# Fitting a nanobody to an archaeal PadR protein

The surface this nanobody covers is largely helical, with a nonpolar stretch bordered by polar and charged side chains. It belongs to an archaeal PadR transcription regulator N-terminal domain-containing protein.

Target: MAYERLVEKITRENLWLYVMRLLMDRPMYAYEIRERISEEFGFEPATITVYVVLYAMEREGLLSSFKEESAGKKVARRYYRPTEKGIETFRRGVDLLKETARRLSPPG

Starting nanobody: QVQLQESGGGLVQAGGSLTLSCAVSGLTSSVFAYGWFRQAPGKEREFVAAIFQGDGATYYTDSVKGRFTISRDNAKNTVFLQMNSLKPEDTAVYYCAAIYLIRTGGGLDFKLKFYWGQGTQVTVSS

This is the structural model for those sequences.
């Protein structure tokens, strides 16, 4: 129970970390992000959860998005990319995780 | 607390169109997004479309992009799903959902809470 709860907290309940890490490589759209999280990080978020997290991240200024429209196609995909604030916030998050692990490590 | 009631389902031939409606009542001010989901017999409920309360942004599962449109009439508290170019594979019970965020910590530390309607059957004949 305790371990499984920790896993939930650092994966599904803080999905934004994994989203940001992927988008630092290149812009992606939501379905692609979901697939890449499964492949790269070994857990499968629900599709709707990815959409909600992307929306919330954009509202907090961590991401920006754009649509790509093509001639002959009426529906464009929404692509996301990090902002400067997003990159800074991500680095602070990773630093927190590194420091927490360091401080919890036994002496020796 | 929030209540959702779907309508507009029915039998339609392949290639046809159908509009689903979802009447929403109760406490709606904190709804984060509305969605449509569907469940075919023997299958899990799957995401179809969502519309976000903040800026009205919309998202669709790949199999319905270009054919389905989610929209909302704020004055009437009604969510719609316009379904065009229907295929037999679209046959399912369609559910409307209100989606809330439950914060489990600061910032982006949250879980989703769903409230569901009763569903409306859509059947697409070949």
């Amino acid at each position: 129970m305790a371990y499984e709860r920790l896993v939930e907290k650092i994966t599904r309940e803080n999905l934004w970390l994994y989203v940001m890490r992927l988008l630092m490589d290149r812009p992606m759209y939501a379905y692609e992000i979901r697939e890449r999280i499964s492949e790269e990080f070994g857990f499968e978020p629900a599709t709707i959860t990815v959409y909600v997290v992307l929306y919330a991240m954009e509202r907090e200024g961590l991401l920006s998005s754009f649509k790509e429209e093509s001639a002959g196609k009426k529906v464009a995909r929404r692509y996301y990319r990090p902002t400067e604030k997003g990159i800074e916030t991500f680095r602070r998050g990773v630093d927190l995780l590194k420091e927490t692990a360091r401080r919890l490590s036994p002496p020796g | 607390q929030v209540q959702l009631q779907e309508s507009g389902g029915g039998l339609v031939q392949a290639g046809g169109s159908l509009t689903l409606s979802c009447a929403v009542s109760g406490l709606t001010s904190s709804v984060f997004a509305y969605g449509w989901f569907r469940q075919a017999p023997g299958k899990e409920r799957e995401f179809v479309a969502a519309i976000f309360q903040g800026d009205g942004a919309t998202y669709y599962t790949d199999s319905v992009k270009g054919r389905f449109t989610i929209s909302r009439d704020n004055a009437k508290n009604t969510v719609f799903l316009q379904m065009n170019s229907l295929k037999p594979e679209d046959t399912a019970v369609y559910y409307c959902a209100a989606i809330y965020l439950i914060r489990t910590g600061g910032g982006l530390d949250f879980k989703l809470k769903f409230y569901w309607g009763q569903g409306t059957q859509v059947t697409v004949s070949s």

Structures and binding outcomes here are computed by a prediction model, not measured. Numbering is sequential along each chain, without an antibody scheme. Each step changes the nanobody and is compared with the parent, the best design so far.

## Step 1

Problem: Leu108 in CDR3 packs against target Trp16, Ala56, Met57 and Glu60. Does changing Leu108 to Gly favour predicted binding or disfavour it?

Solution: Neither, it seems. Glycine only grazes target Trp16, so leucine's packing appears dispensable in this parent, which stays.

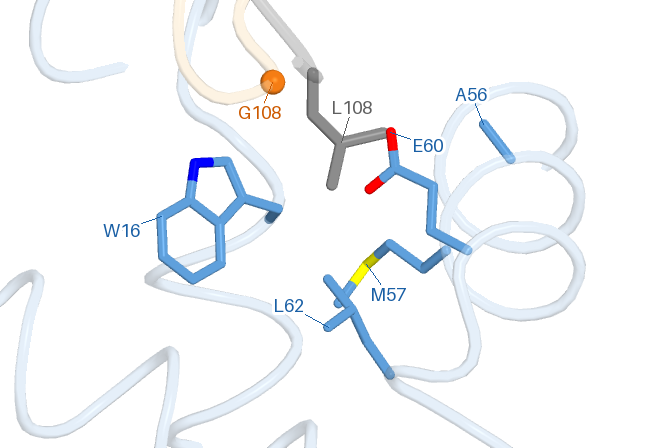
Leu108 to Gly near target Trp16, Ala56, Met57 and Glu60, with the old side chain gray, the new orange and target residues blue. Only one of the repeated predictions is pictured each time, with dashes for its possible hydrogen bonds; a bond that most other predictions lack is treated as absent in the text.

## Step 2

Problem: Ile99 in CDR3 rests on target Ile48. Is Ile99 to Tyr a predicted gain in affinity?

Solution: No, computed affinity falls, and the parent stays. No reliable pose emerges; perhaps the ring is too bulky here.

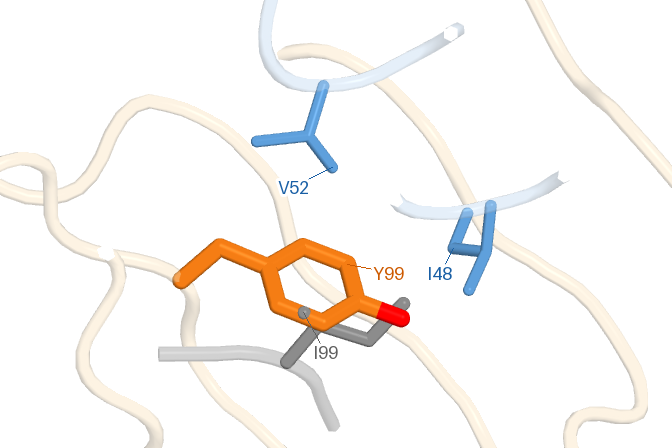
Ile99 to Tyr near target Ile48 and Val52.

## Step 3

Problem: Leu112 in CDR3 touches target Val52. Does Leu112 to Tyr affect modelled binding at all?

Solution: Yes, it weakens it, so leucine stays. The model cannot place this variant confidently. A larger, partly polar side chain may suit this nonpolar spot poorly.

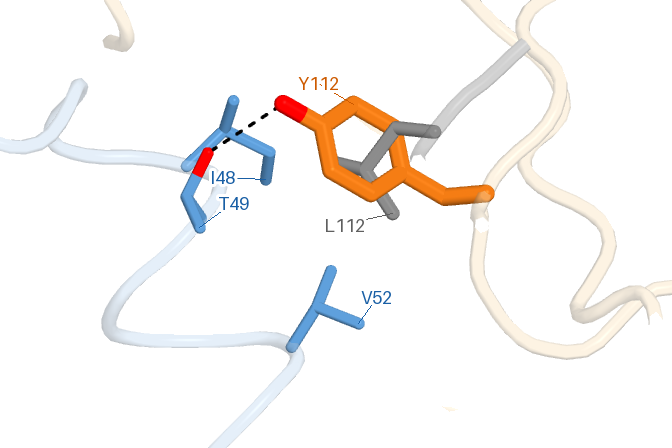
Leu112 to Tyr near target Ile48, Thr49 and Val52.

## Step 4

Problem: Tyr59 in CDR2 lies against target Tyr51. Does Tyr59 to Asn weaken or strengthen the predicted grip?

Solution: Neither, and the parent stays. Asparagine also reaches target Tyr51, suggesting that this contact needs no ring from the nanobody.

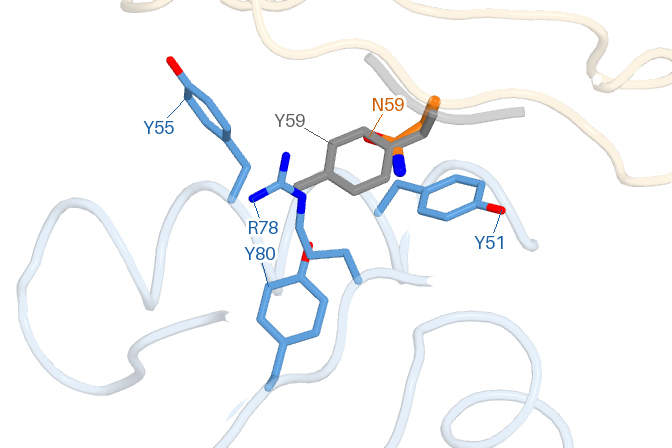
Tyr59 to Asn near target Tyr51, Arg78 and Tyr80.

## Step 5

Problem: Phe52 in CDR2 contacts target Tyr51, Val52 and Tyr55. With Phe52 to Tyr, should we expect improvement?

Solution: No, expect a decline; phenylalanine stays. The pose becomes uncertain, possibly because the added hydroxyl finds neither room nor a partner.

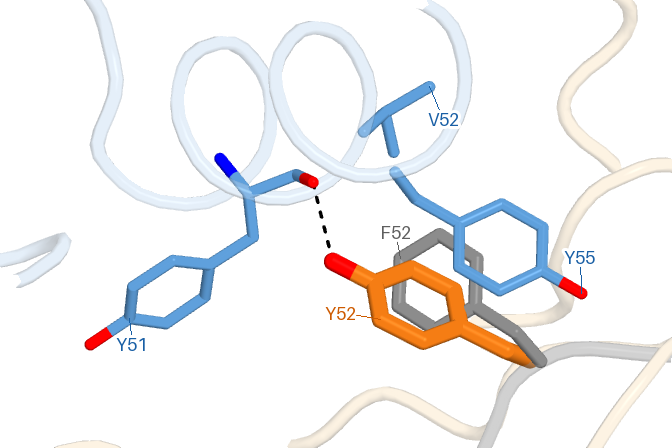
Phe52 to Tyr near target Tyr51, Val52 and Tyr55.

## Step 6

Problem: Leu112 sits against target Val52. Does Leu112 to Lys favour or disfavour predicted binding?

Solution: It disfavours it and is dropped. No dependable pose is found. Burying a charge beside valine is probably costly.

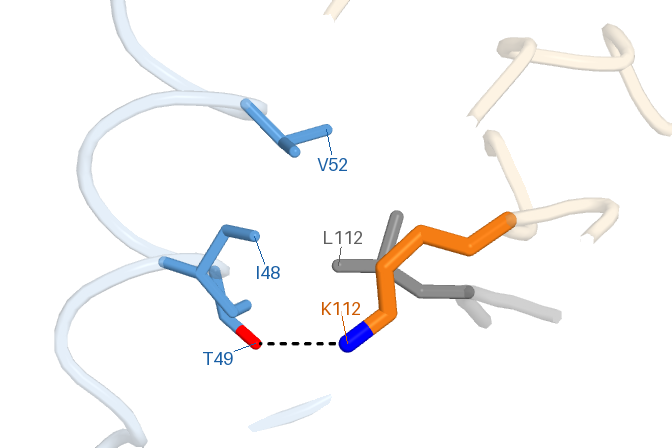
Leu112 to Lys near target Ile48, Thr49 and Val52.

## Step 7

Problem: Leu108 covers target Trp16, Ala56, Met57 and Glu60. Does Leu108 to Lys raise computed affinity?

Solution: No, it is about unchanged, and leucine stays. Lysine merely brushes target Asn14 and Trp16, forming no salt bridge with target Glu60. Its flexibility may let the charge remain in water.

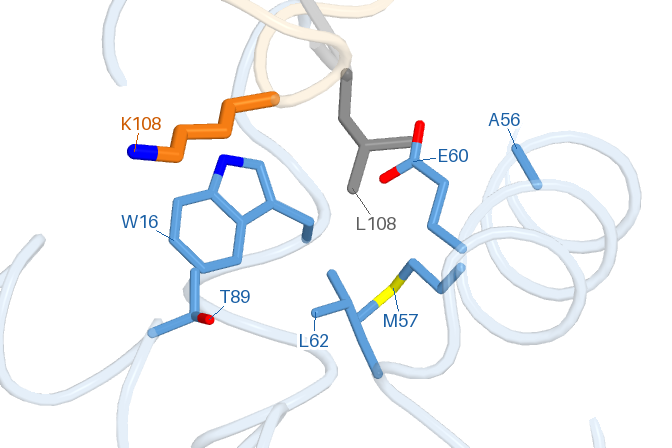
Leu108 to Lys near target Trp16, Ala56, Met57 and Glu60.

## Step 8

Problem: Asp109 in CDR3 lightly touches target Glu13 and Asn14. Does Asp109 to Ser do anything to modelled binding?

Solution: Yes, it strengthens it greatly, making this the new parent. Serine hydrogen-bonds to target Asn14, although nanobody Phe110 leaves target Ala56. The gain plausibly comes from that bond and from removing a negative charge near target Glu13.

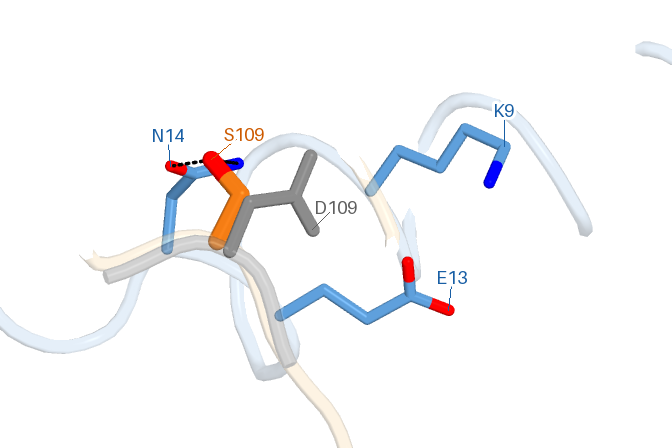
Asp109 to Ser near target Lys9, Glu13 and Asn14.

## Step 9

Problem: Phe110 in CDR3 packs against target Val52 and Val53 and shares a backbone hydrogen bond with target Glu13. Does Phe110 to Asn loosen or tighten the predicted grip?

Solution: It loosens it, so the parent stays. Asparagine keeps the backbone bond and adds a bond to target Leu15's backbone, but loses target Val52, while contacts elsewhere shift. Polar bonds apparently cannot replace the ring's nonpolar packing.

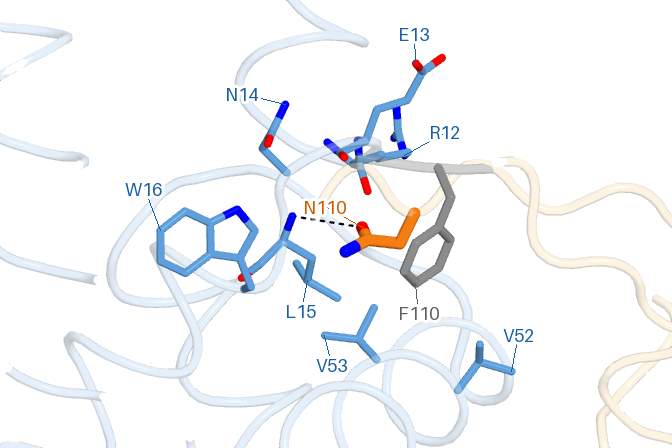
Phe110 to Asn near target Glu13, Leu15, Val52 and Val53.

## Step 10

Problem: The backbone of Gly54 in CDR2 hydrogen-bonds to target Tyr55. Should we expect Gly54 to Leu to improve the binder?

Solution: No, expect no meaningful difference; the parent stays. Leucine meets target Arg59, which also gains a salt bridge with nanobody Asp55. CDR2 loses bonds to target Tyr55 and Tyr80, so gains and losses may cancel.

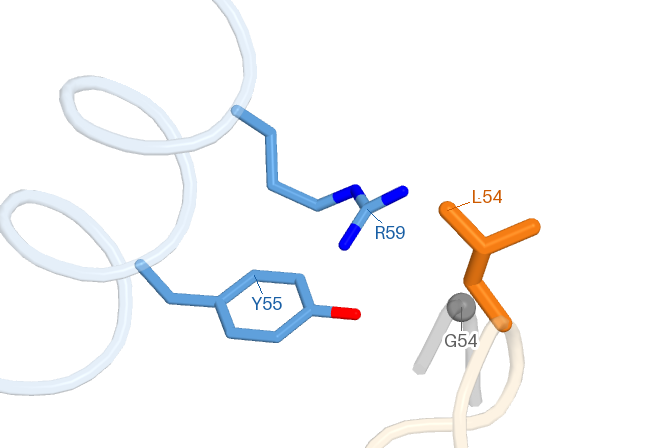
Gly54 to Leu near target Tyr55 and Arg59.

## Step 11

Problem: Gly54 still has its backbone bond to target Tyr55. Does Gly54 to Ala favour or disfavour predicted binding?

Solution: It favours it, and alanine joins the parent. It only skims target Tyr55 and Arg59, and CDR2 loses backbone bonds to that tyrosine, so the contacts do not explain the gain. A methyl might steady the loop without leucine's bulk.

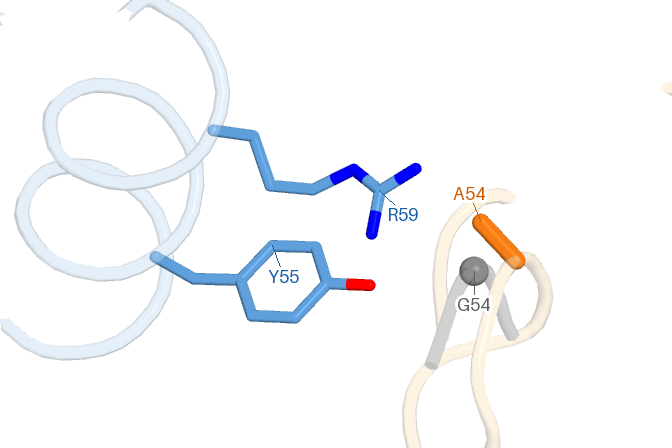
Gly54 to Ala near target Tyr55 and Arg59.

## Step 12

Problem: Ser109 hydrogen-bonds to target Asn14. Is Ser109 to His a predicted gain in affinity?

Solution: No, computed affinity drops sharply, and serine stays. Histidine also bonds to target Asn14, and presses against it, Lys9 and Glu13. The extra contact may amount to crowding.

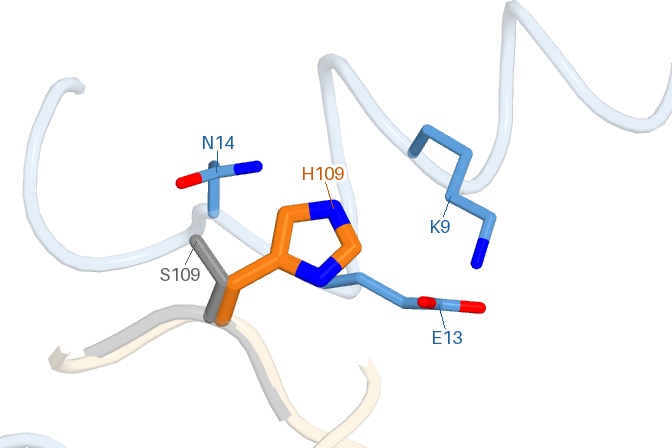
Ser109 to His near target Lys9, Glu13 and Asn14.

## Step 13

Problem: Leu108 contacts target Trp16, Ala56, Met57 and Glu60. Does Leu108 to Asp matter to modelled binding?

Solution: Yes, it weakens it greatly and is discarded. Aspartate retains packing only with target Trp16 and lies near target Glu60. Repulsion between the acids likely outweighs a new salt bridge from nanobody Arg103 to that glutamate.

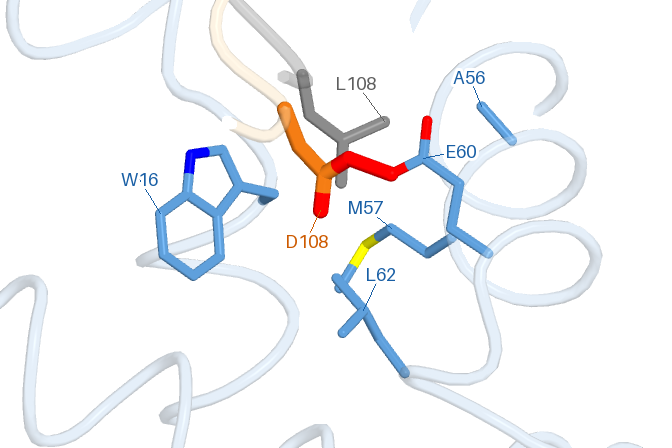
Leu108 to Asp near target Trp16, Met57 and Glu60.

## Step 14

Problem: In CDR3, Gly107 grazes target Glu60, while Leu108 packs against target Trp16, Ala56, Met57 and Glu60. Do Gly107 to Met and Leu108 to Phe together weaken or strengthen the predicted grip?

Solution: They weaken it severely, and the parent stays. No trustworthy pose results. The added bulk may not fit, but neither change can be singled out.

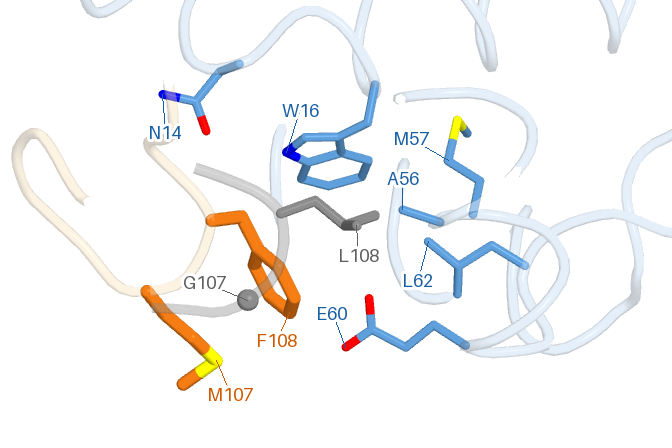
Gly107 to Met and Leu108 to Phe, laid onto the parent's pose near target Trp16, Met57 and Glu60.

## Step 15

Problem: Thr104 in CDR3 touches and hydrogen-bonds to target Glu13. If we change Thr104 to Gln, should we expect improvement?

Solution: No, expect much the same; threonine stays. Glutamine makes only glancing contact with target Lys9 and Glu13, suggesting that the bond is expendable.

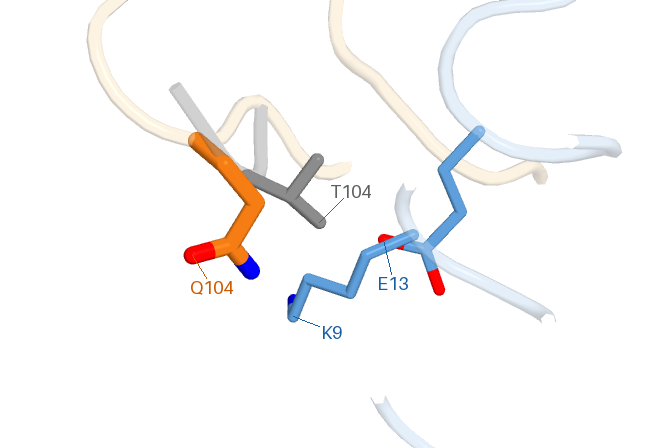
Thr104 to Gln near target Lys9 and Glu13.

## Step 16

Problem: In the current parent, Leu112 packs against target Ile48, Thr49 and Val52. Does Leu112 to Lys favour or disfavour predicted binding here?

Solution: It strongly disfavours it, so leucine stays. Lysine hydrogen-bonds to target Thr49 but leaves Ile48 and Val52, and nanobody Asp62 loses its salt bridge to target Arg77. A polar bond seems poor compensation for lost hydrophobic packing.

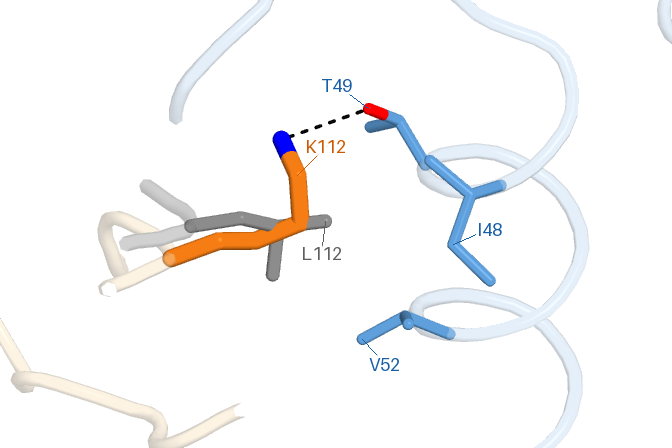
Leu112 to Lys near target Ile48, Thr49 and Val52.

## Step 17

Problem: Phe52 now rests on target Val52 and Tyr55. Does Phe52 to Met increase computed affinity?

Solution: No, it holds about level, and the parent stays. Methionine keeps both contacts. Given tyrosine's earlier result, nonpolar character and fit seem more important than aromaticity.

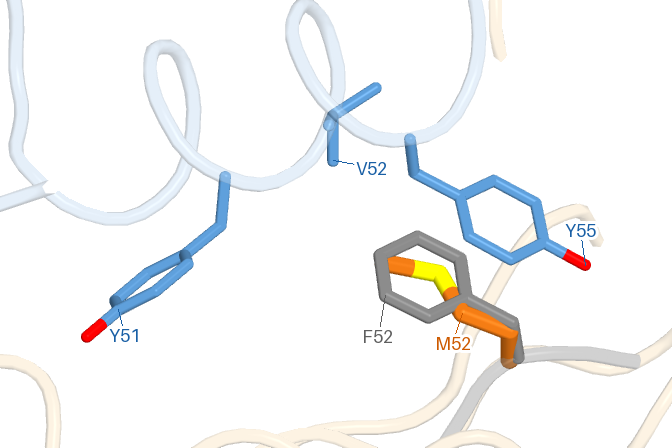
Phe52 to Met near target Tyr51, Val52 and Tyr55.

## Step 18

Problem: Leu108 lies against target Trp16, Ala56, Met57 and Glu60. Does Leu108 to Val alter modelled binding?

Solution: Yes, it weakens it, and leucine stays. Valine keeps those neighbours and adds target Leu62, so its contacts leave the decline unexplained. Glycine and lysine were tolerated in an earlier parent; valine's branching near the backbone might strain the loop.

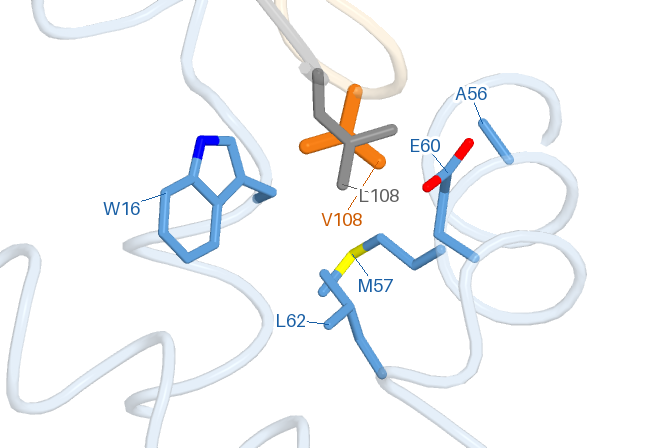
Leu108 to Val near target Trp16, Ala56, Met57, Glu60 and Leu62.

## Step 19

Problem: Tyr59 packs against target Tyr51, and Gly107 brushes target Glu60. Do Tyr59 to Glu and Gly107 to Pro together loosen or tighten the predicted grip?

Solution: They tighten it, and both are kept. Glutamate still touches target Tyr51 and forms a salt bridge with target Arg78. Proline packs against target Glu60, and nanobody Leu108 reaches target Leu62. Charge pairing and a stiffer loop could each help, but neither change is tested alone.

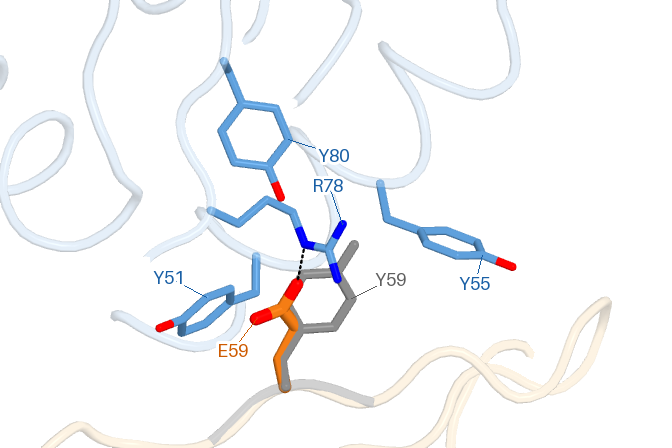
Tyr59 to Glu near target Tyr51, Arg78 and Tyr80.

## The resulting design

The best design carries Gly54 to Ala, Tyr59 to Glu, Gly107 to Pro and Asp109 to Ser. Its predicted binding is far better than the starting nanobody's, with a confidently modelled interface.

Final nanobody: QVQLQESGGGLVQAGGSLTLSCAVSGLTSSVFAYGWFRQAPGKEREFVAAIFQADGATEYTDSVKGRFTISRDNAKNTVFLQMNSLKPEDTAVYYCAAIYLIRTGGPLSFKLKFYWGQGTQVTVSS

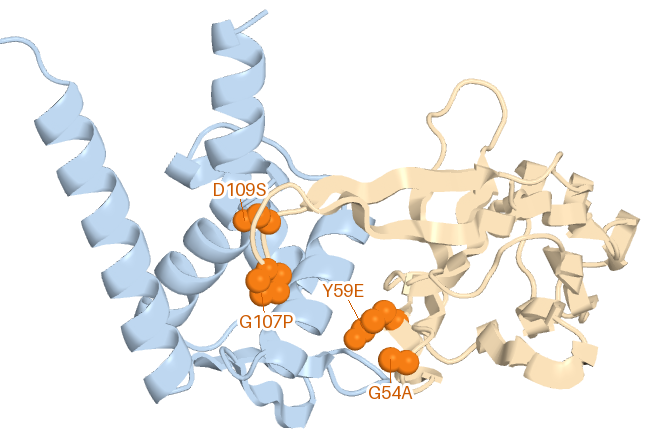
The whole final complex, with the target pale blue, the nanobody pale orange and side chains differing from the start as orange spheres.

## What this target wants

The predictions favour nonpolar cover for target Ile48, Val52, Val53 and Tyr55, supplied by nanobody Ile99, Phe110, Leu112 and either Phe or Met at 52. Nanobody Phe32, Phe37, Phe47 and Phe114 also pack here but are untested.

Beside target Glu13 and Asn14, they favour a small, uncharged hydrogen-bonding residue at nanobody position 109, where serine gives the largest gain. Alanine suits position 54, and Glu59 with Pro107 helps as a pair. In the final model, nanobody Asp55, Glu59 and Asp62 pair with target Arg59, Arg78 and Arg77, respectively. Nothing tried alone at nanobody position 108 beats leucine.

The nanobody changes that the predictions disfavour are tyrosine at 52, 99 or 112, lysine at 112, asparagine at 110, histidine or aspartate at 109, aspartate or valine at 108, and Met107 combined with Phe108.